# Mutating a nanobody against a DNA alkylation repair enzyme

The target, a DNA alkylation repair enzyme: MVSTITLIKNNDFIDIIRLSEMLLNHKHDLMHKAVGWMLREMGKKDNELLVQFLEKHAAVMPRTMLRYAIEKFEEEKRRYYMGLKKK

The starting nanobody, numbered sequentially along its chain: QVKLEESGGGLVQAGRSLRLSCAASEHTSSIMIMGWFRQAPGKERESVAVILTRGGFTSYADSVKGRFTISRDNAKKTLYLQMNSLKPEDTAVYYCAAIRSSGSIYESWGQGTQVTVSS

Folding the sequences together gives this model.
């Protein structure tokens, strides 16, 4: 039996961004996966918003969070963002 | 404010199963993420399983994958952790946690329930 699952909706974008920013320094890998997944789903609906977030944060994002967020990008673009590191 | 209450912990023999429950208050509609965490004596708290309330996403720590299942009952506003094939290494205090958005982002934790797995 298929459960009814509520997908990410357009009005969640502000909450997704706030949560992602809060968890940039969070220790728990599973939280990074969940947030990265949400960023990816947001990007499917509004790619420019995801790109804006990445330009601001990719260098300091936990690698797992970033990898999940950019999973749908072409390989060259994924390598670009994964190659950003700061500090 | 979300209140979280865990139940279902206890003493159990290795190889057996337990099901943990976490009841959330009436303010659960704004919850974005729920999860189970655990802390063994002398160790840091670690994530066990996470579920998104508005999607089909679940994720598990490698140490429990294939043995534990996280699930949620929207009607009862209850989070579950089915723990099968328990090992002594699973002994810990298990915590339910939720992240809620309501003007700001809020993180809520339960008080914890002890799970002890004997050989």
């Amino acid at each position: 039996m298929v459960s009814t699952i509520t997908l990410i909706k357009n009005n969640d974008f502000i909450d997704i961004i706030r949560l992602s920013e809060m968890l940039l320094n969070h220790k728990h890998d599973l939280m990074h996966k969940a947030v990265g997944w949400m960023l990816r789903e947001m990007g499917k609906k509004d790619n420019e918003l995801l790109v804006q977030f990445l330009e601001k944060h990719a260098a300091v994002m936990p690698r797992t969070m970033l990898r999940y967020a950019i999973e749908k990008f072409e390989e060259e673009k994924r390598r670009y963002y994964m190659g950003l590191k700061k500090k | 404010q979300v209140k979280l209450e865990e139940s279902g912990g206890g003493l159990v023999q290795a190889g057996r199963s337990l099901r943990l429950s976490c009841a959330a208050s009436e303010h659960t509609s704004s919850i974005m993420i729920m999860g189970w965490f655990r802390q063994a004596p002398g160790k840091e708290r670690e994530s066990v399983a996470v579920i998104l309330t508005r999607g089909g996403f679940t994720s598990y720590a490698d140490s429990v994958k294939g043995r534990f299942t996280i699930s949620r009952d929207n009607a009862k506003k209850t989070l579950y952790l089915q723990m099968n094939s328990l090992k002594p290494e699973d002994t810990a205090v298990y915590y339910c946690a939720a992240i809620r958005s309501s003007g700001s982002i809020y993180e809520s934790w339960g008080q914890g329930t002890q799970v002890t797995v004997s050989s």

All structures and binding outcomes here are computed predictions, with no affinity measurements behind them.

## Tyr106Thr

What happens when the binder's CDR3 takes the mutation Tyr106Thr? Predicted affinity falls sharply, and the starting design remains the incumbent. Neither side chain makes steady contact with the target, yet the nanobody adopts a different pose. The tyrosine may help hold the loop in shape.

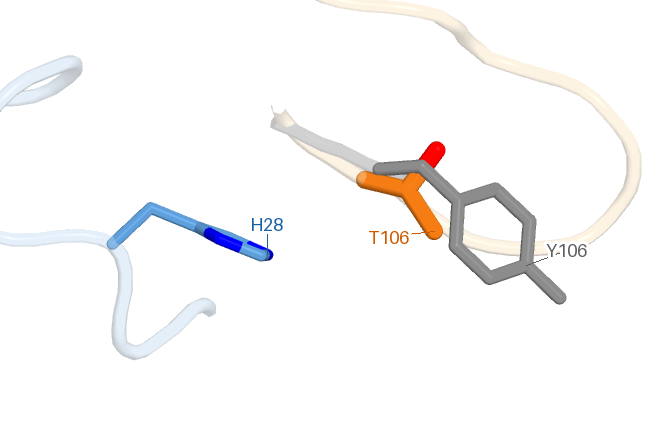
Tyr106Thr near target His28, with the old binder overlaid on the new pose (old side chain gray, new one orange, target residues blue). In every panel, a dashed line is a polar contact in that particular model; the text counts only contacts that most of the models share.

## Ile99Val

How does Ile99Val, also in CDR3, fare? It is predicted to be neutral and is not kept. Isoleucine packs against target Leu19, Met22 and Met31, whereas the shorter valine only grazes Leu19 and Met31. Binder Glu44 also loses its salt bridge to target Lys27. The contacts do not explain why these losses go unpenalized.

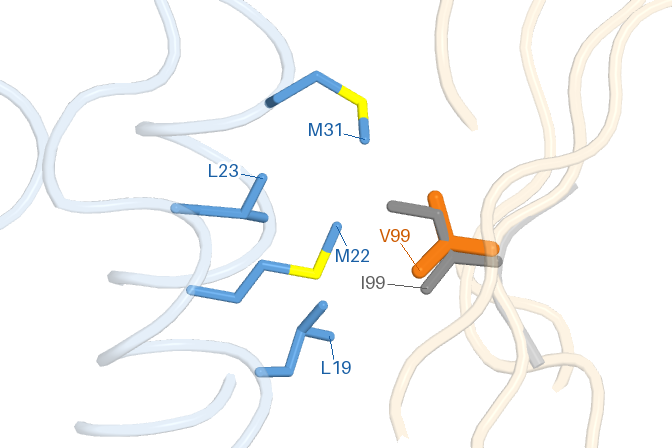
Ile99Val with target Leu19, Met22, Leu23 and Met31.

## Arg100Tyr

And next door, Arg100Tyr? Predicted affinity rises, making this the incumbent. Neither residue touches the target steadily, but binder Ile99 gains target Leu23, while binder Ser101 stops packing against target Asp15. The benefit is probably indirect, perhaps through how the loop sits.

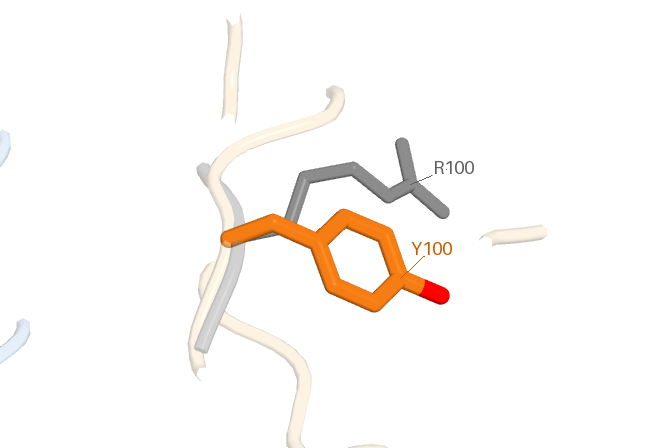
Arg100Tyr, with no target residue near enough to draw.

## Ile33Phe

What does Ile33Phe do in CDR1? The predicted effect is negative, so isoleucine stays. Both side chains contact target Leu19, Met31 and Met38, but binder Val50 now loses target Met31, and binder Ile99 loses target Leu23. The ring may crowd a space that isoleucine already fills.

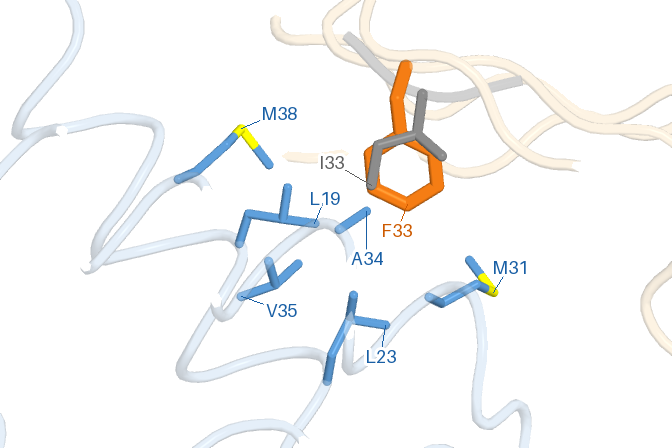
Ile33Phe among target residues including Leu19, Met31 and Met38.

## Gly55Asp

What follows from Gly55Asp in CDR2? Predicted affinity is about unchanged, and the incumbent stands. Glycine only brushes target Trp37; aspartate hydrogen-bonds to it, while binder Val50 loses target Met31. The new bond may merely repay the cost of drawing a charged group away from water.

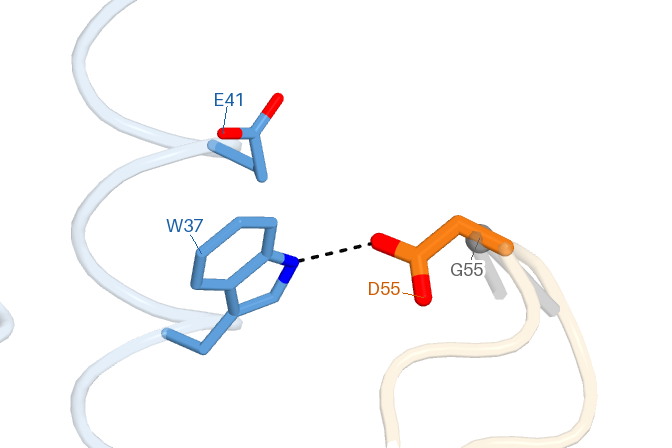
Gly55Asp with target Trp37 and Glu41.

## Ile99Asp

How is Ile99Asp received in CDR3? It is predicted to be strongly deleterious and is dropped. The incumbent's isoleucine touches target Leu19, Leu23 and Met31, of which aspartate retains only Leu23. Binder Met32 loses target Asp15 and Ile16, although binder Ser101 packs against Asp15 again. A carboxylate is probably costly to bury among these hydrophobic side chains.

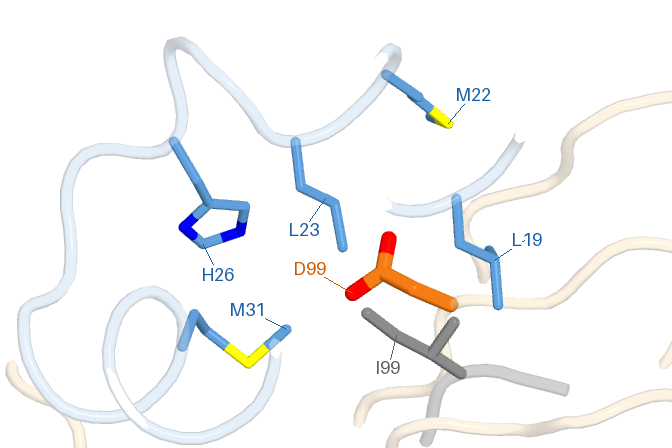
Ile99Asp with target Leu19, Met22, Leu23, His26 and Met31.

## Arg54Ser

What about Arg54Ser in CDR2? The predicted effect is neutral, and arginine is retained. Its salt bridge to target Asp12 disappears, and serine finds no lasting partner. The bridge appears to contribute little, as is common when water competes for both charges.

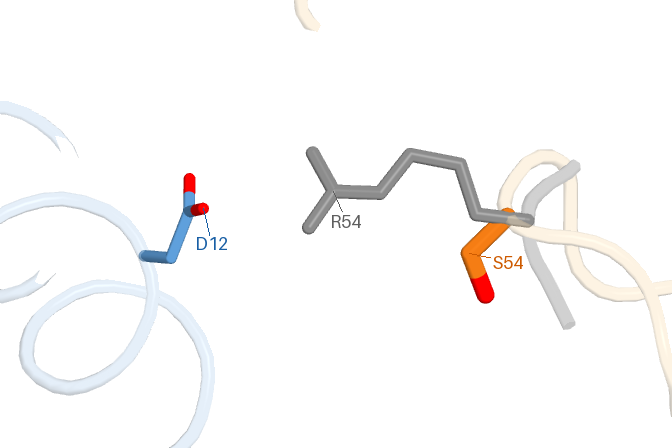
Arg54Ser with target Asp12.

## Ser59Leu

Which way does Ser59Leu, further along CDR2, go? Predicted affinity falls, leaving the incumbent in place. Serine skims target Leu30 and Lys33, while leucine packs against Lys33 and Ala34. However, binder Phe57 loses target Lys33, binder Val50 loses target Met31, and binder Met32 loses target Ile16. Leucine seems to win its contacts at the expense of others.

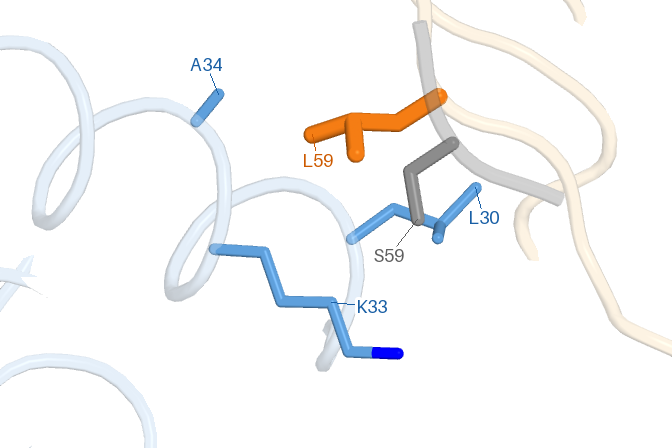
Ser59Leu with target Leu30, Lys33 and Ala34.

## Val50Leu

What comes of Val50Leu in CDR2? This step is predicted to be deleterious and is not carried forward. Leucine meets target Leu30 and Met31 just as valine does, but binder Ile99 loses target Leu23, and binder Lys65 comes close to target Lys33. The longer side chain may shift the nanobody, bringing like charges together.

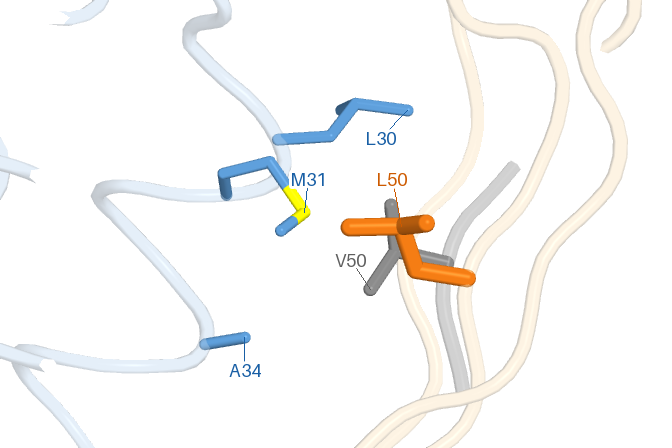
Val50Leu with target Leu30, Met31 and Ala34.

## Leu52Val

And Leu52Val, in the same loop? The predicted effect is positive, and the mutation joins Tyr100 in the incumbent. Valine keeps leucine's contacts with target Ala34, Trp37 and Met38, while binder Val50 loses target Met31 and binder Ile99 loses target Leu23. Contacts alone do not explain the gain, though a compact side chain may fit this helix more easily.

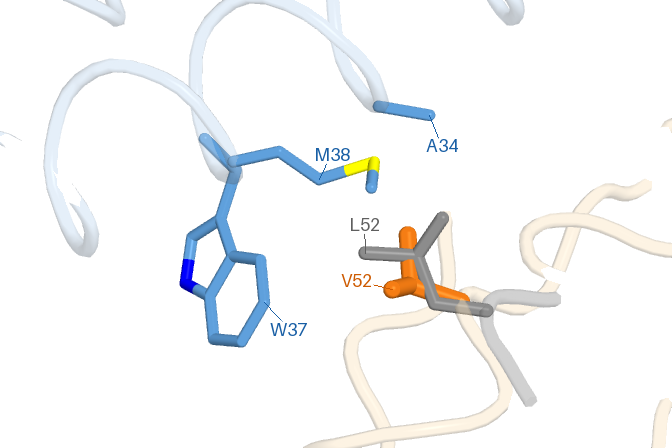
Leu52Val with target Ala34, Trp37 and Met38.

## Arg54Ser alongside Val52

How does Arg54Ser behave with Val52 nearby? It is again predicted to be neutral and is left behind. The salt bridge to target Asp12 gives way to a glancing touch on target Trp37. In this background too, the bridge looks dispensable.

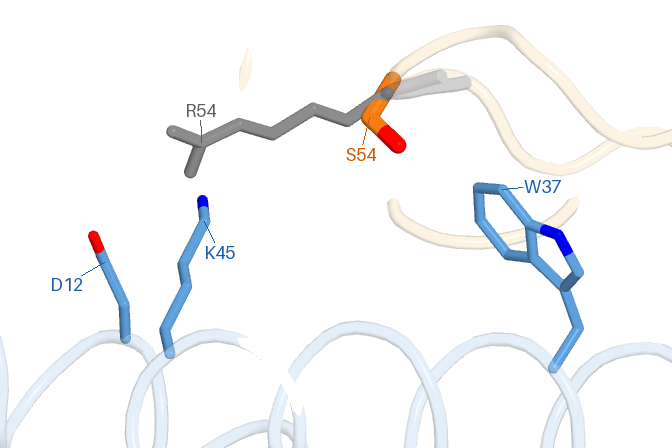
Arg54Ser with target Asp12, Trp37 and Lys45.

## Tyr100Ser

What does Tyr100Ser do in CDR3? Predicted affinity falls steeply, so tyrosine stays. Tyrosine has no steady target partner, and serine only just reaches target Leu19. Elsewhere, binder Ser47, Ile99 and Ile105 lose target His28, Met22 and Asp15, respectively. Taken with Arg100Tyr, this suggests that a large side chain supports the loop, and that the aromatic one does it better.

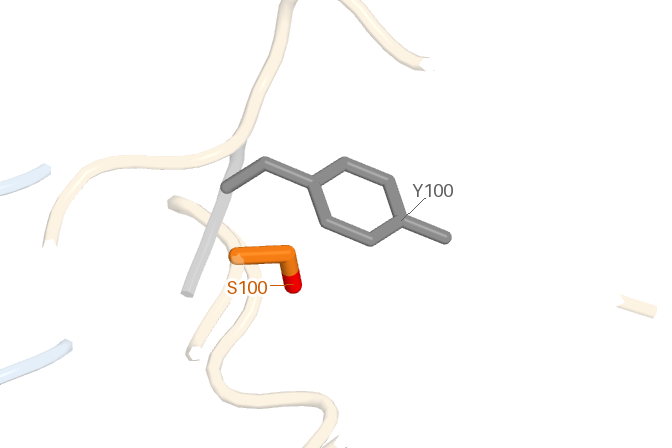
Tyr100Ser, with no target residue within drawing range.

## Arg54Trp

Where does Arg54Trp in CDR2 lead? Predicted affinity holds about level, as does the incumbent's place. Tryptophan trades the salt bridge with target Asp12 for packing against target Ile16, Trp37, Met38 and Glu41. Since arginine, serine and tryptophan perform alike, this position seems to have little influence, however extensive its contacts look.

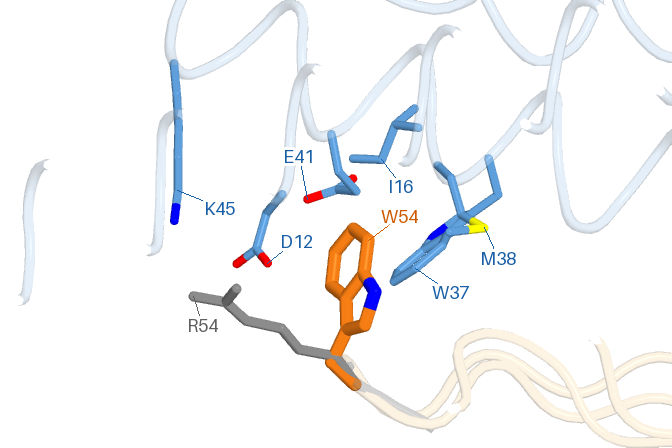
Arg54Trp among target residues including Asp12, Ile16, Trp37, Met38 and Glu41.

## Ile99Phe

What is the effect of Ile99Phe in CDR3? It is predicted to be beneficial, and the incumbent now carries Val52, Phe99 and Tyr100. Like isoleucine, phenylalanine contacts target Leu19, Met22 and Met31. In addition, binder Ile33, Ser101 and Glu107 now pack against target Ala34, Asp15 and Met22, respectively. Aromatic rings pair well with methionine, and this one may seat the surrounding residues more snugly.

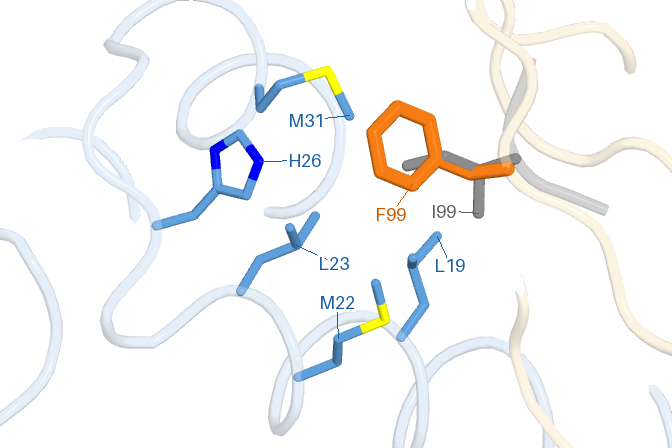
Ile99Phe with target Leu19, Met22, Leu23, His26 and Met31.

## Phe99Val

How does Phe99Val compare? The predicted effect is negative, and phenylalanine remains. Valine keeps target Leu19 but loses Met22 and Met31, and binder Ile33 loses target Ala34. This agrees with the earlier steps: valine matches isoleucine, and phenylalanine outdoes both, plausibly by covering the patch more fully.

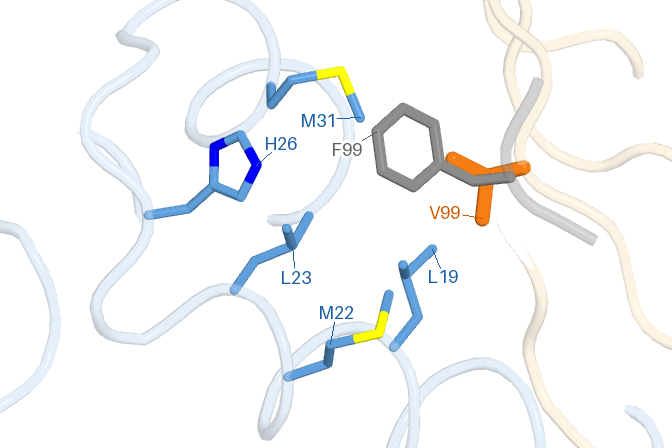
Phe99Val with target Leu19, Met22, Leu23, His26 and Met31.

## Ile105Phe

What happens with Ile105Phe, further along CDR3? Predicted affinity falls, and the mutation is discarded. Isoleucine lies against target Asp15, Arg18, Leu19 and Met22; phenylalanine gives up Asp15 and Arg18 and reaches Leu23. Binder Phe99 loses target Leu19 and Met22, so the rings probably compete for one surface. Target Arg18 also loses its hydrogen bond to the backbone of binder Gly103, though it gains one to binder Ser101.

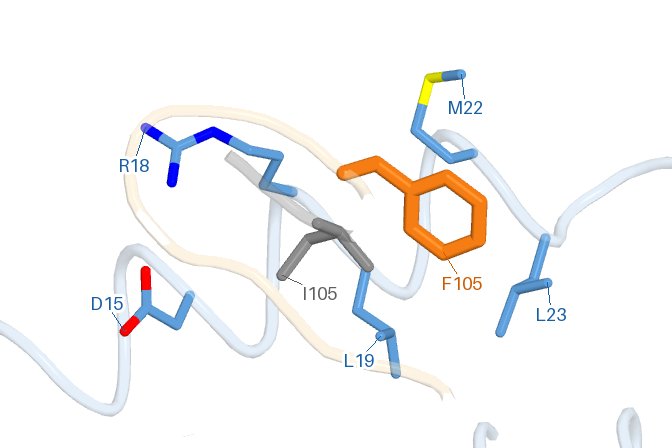
Ile105Phe with target Asp15, Arg18, Leu19, Met22 and Leu23.

## Phe99Leu

What about Phe99Leu in CDR3? It is predicted to be strongly deleterious, so the incumbent stands. The variant cannot be placed reliably on the target, leaving it unclear what becomes of phenylalanine's contacts with target Leu19, Met22 and Met31. Size alone is no explanation, since the smaller valine does less harm.

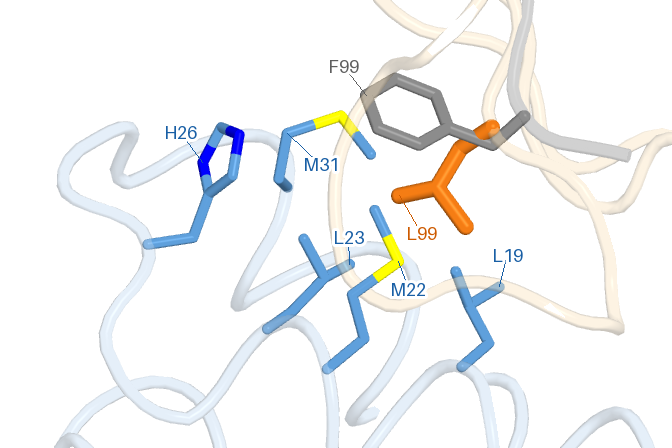
Phe99Leu overlaid on the earlier design's pose, with target Leu19, Met22, Leu23, His26 and Met31.

## Phe99Trp

And Phe99Trp at the same position? The predicted effect is neutral, and phenylalanine is kept. Tryptophan preserves the contacts with target Leu19, Met22 and Met31, while binder Ile33 loses target Ala34. The patch seems to accept a larger ring without rewarding it.

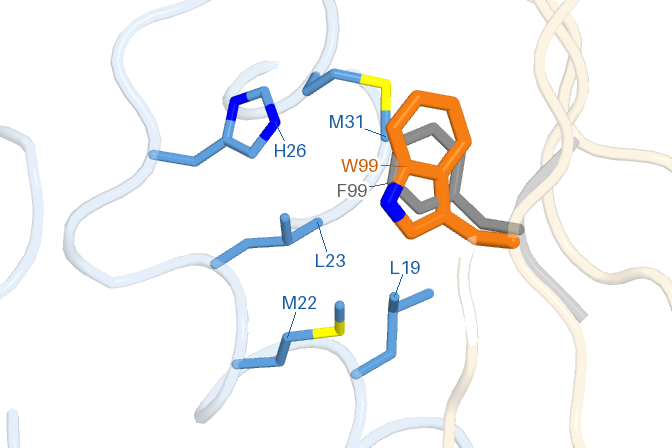
Phe99Trp with target Leu19, Met22, Leu23, His26 and Met31.

## What this target wants from a binder

The best design carries Leu52Val, Ile99Phe and Arg100Tyr. Its predicted affinity is far above that of the start, and its interface is modelled with confidence.

Its sequence is: QVKLEESGGGLVQAGRSLRLSCAASEHTSSIMIMGWFRQAPGKERESVAVIVTRGGFTSYADSVKGRFTISRDNAKKTLYLQMNSLKPEDTAVYYCAAFYSSGSIYESWGQGTQVTVSS

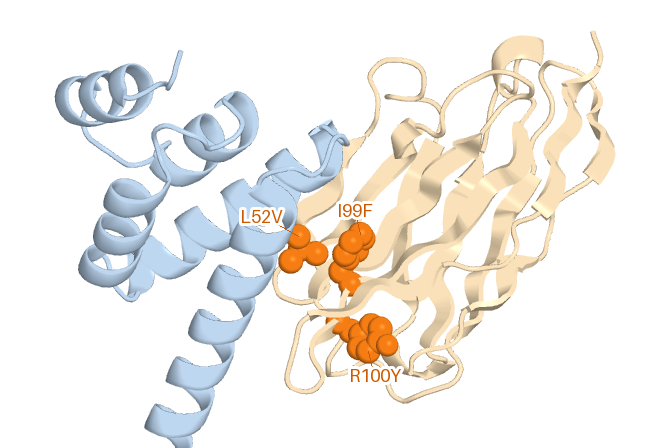
The whole final complex, with the target pale blue, the binder pale orange and the side chains that differ from the start as orange spheres.

The predictions favor closely fitted hydrophobic side chains on the target's helices. Target Leu19, Met22 and Met31 do best with an aromatic at binder position 99, flanked by isoleucines at 33 and 105. Compact valines are preferred at binder 50, against target Leu30, and at 52, against target Ala34, Trp37 and Met38. Tyrosines at binder 100 and 106 are favored despite making no steady contact, probably as loop supports.

Other modelled contacts come from positions never varied, so their preferences are unknown. Binder Met32 lies on target Asp15, Ile16, Leu19 and Met38, and binder Phe57 on target Lys33, Ala34, Trp37 and Tyr68. The framework's Phe37 and Ser47 meet target His28. Polar links join binder Glu44, Ser101 and the Gly103 backbone to target Lys27, Asp15 and Arg18, respectively.

Binder positions 54 and 55 tolerate the changes tried but show no predicted gain. The predictions argue against aspartate or leucine at binder 99, small polar residues at 100 or 106, and extra bulk at 33, 50, 59 or 105, where it tends to cost other residues their contacts.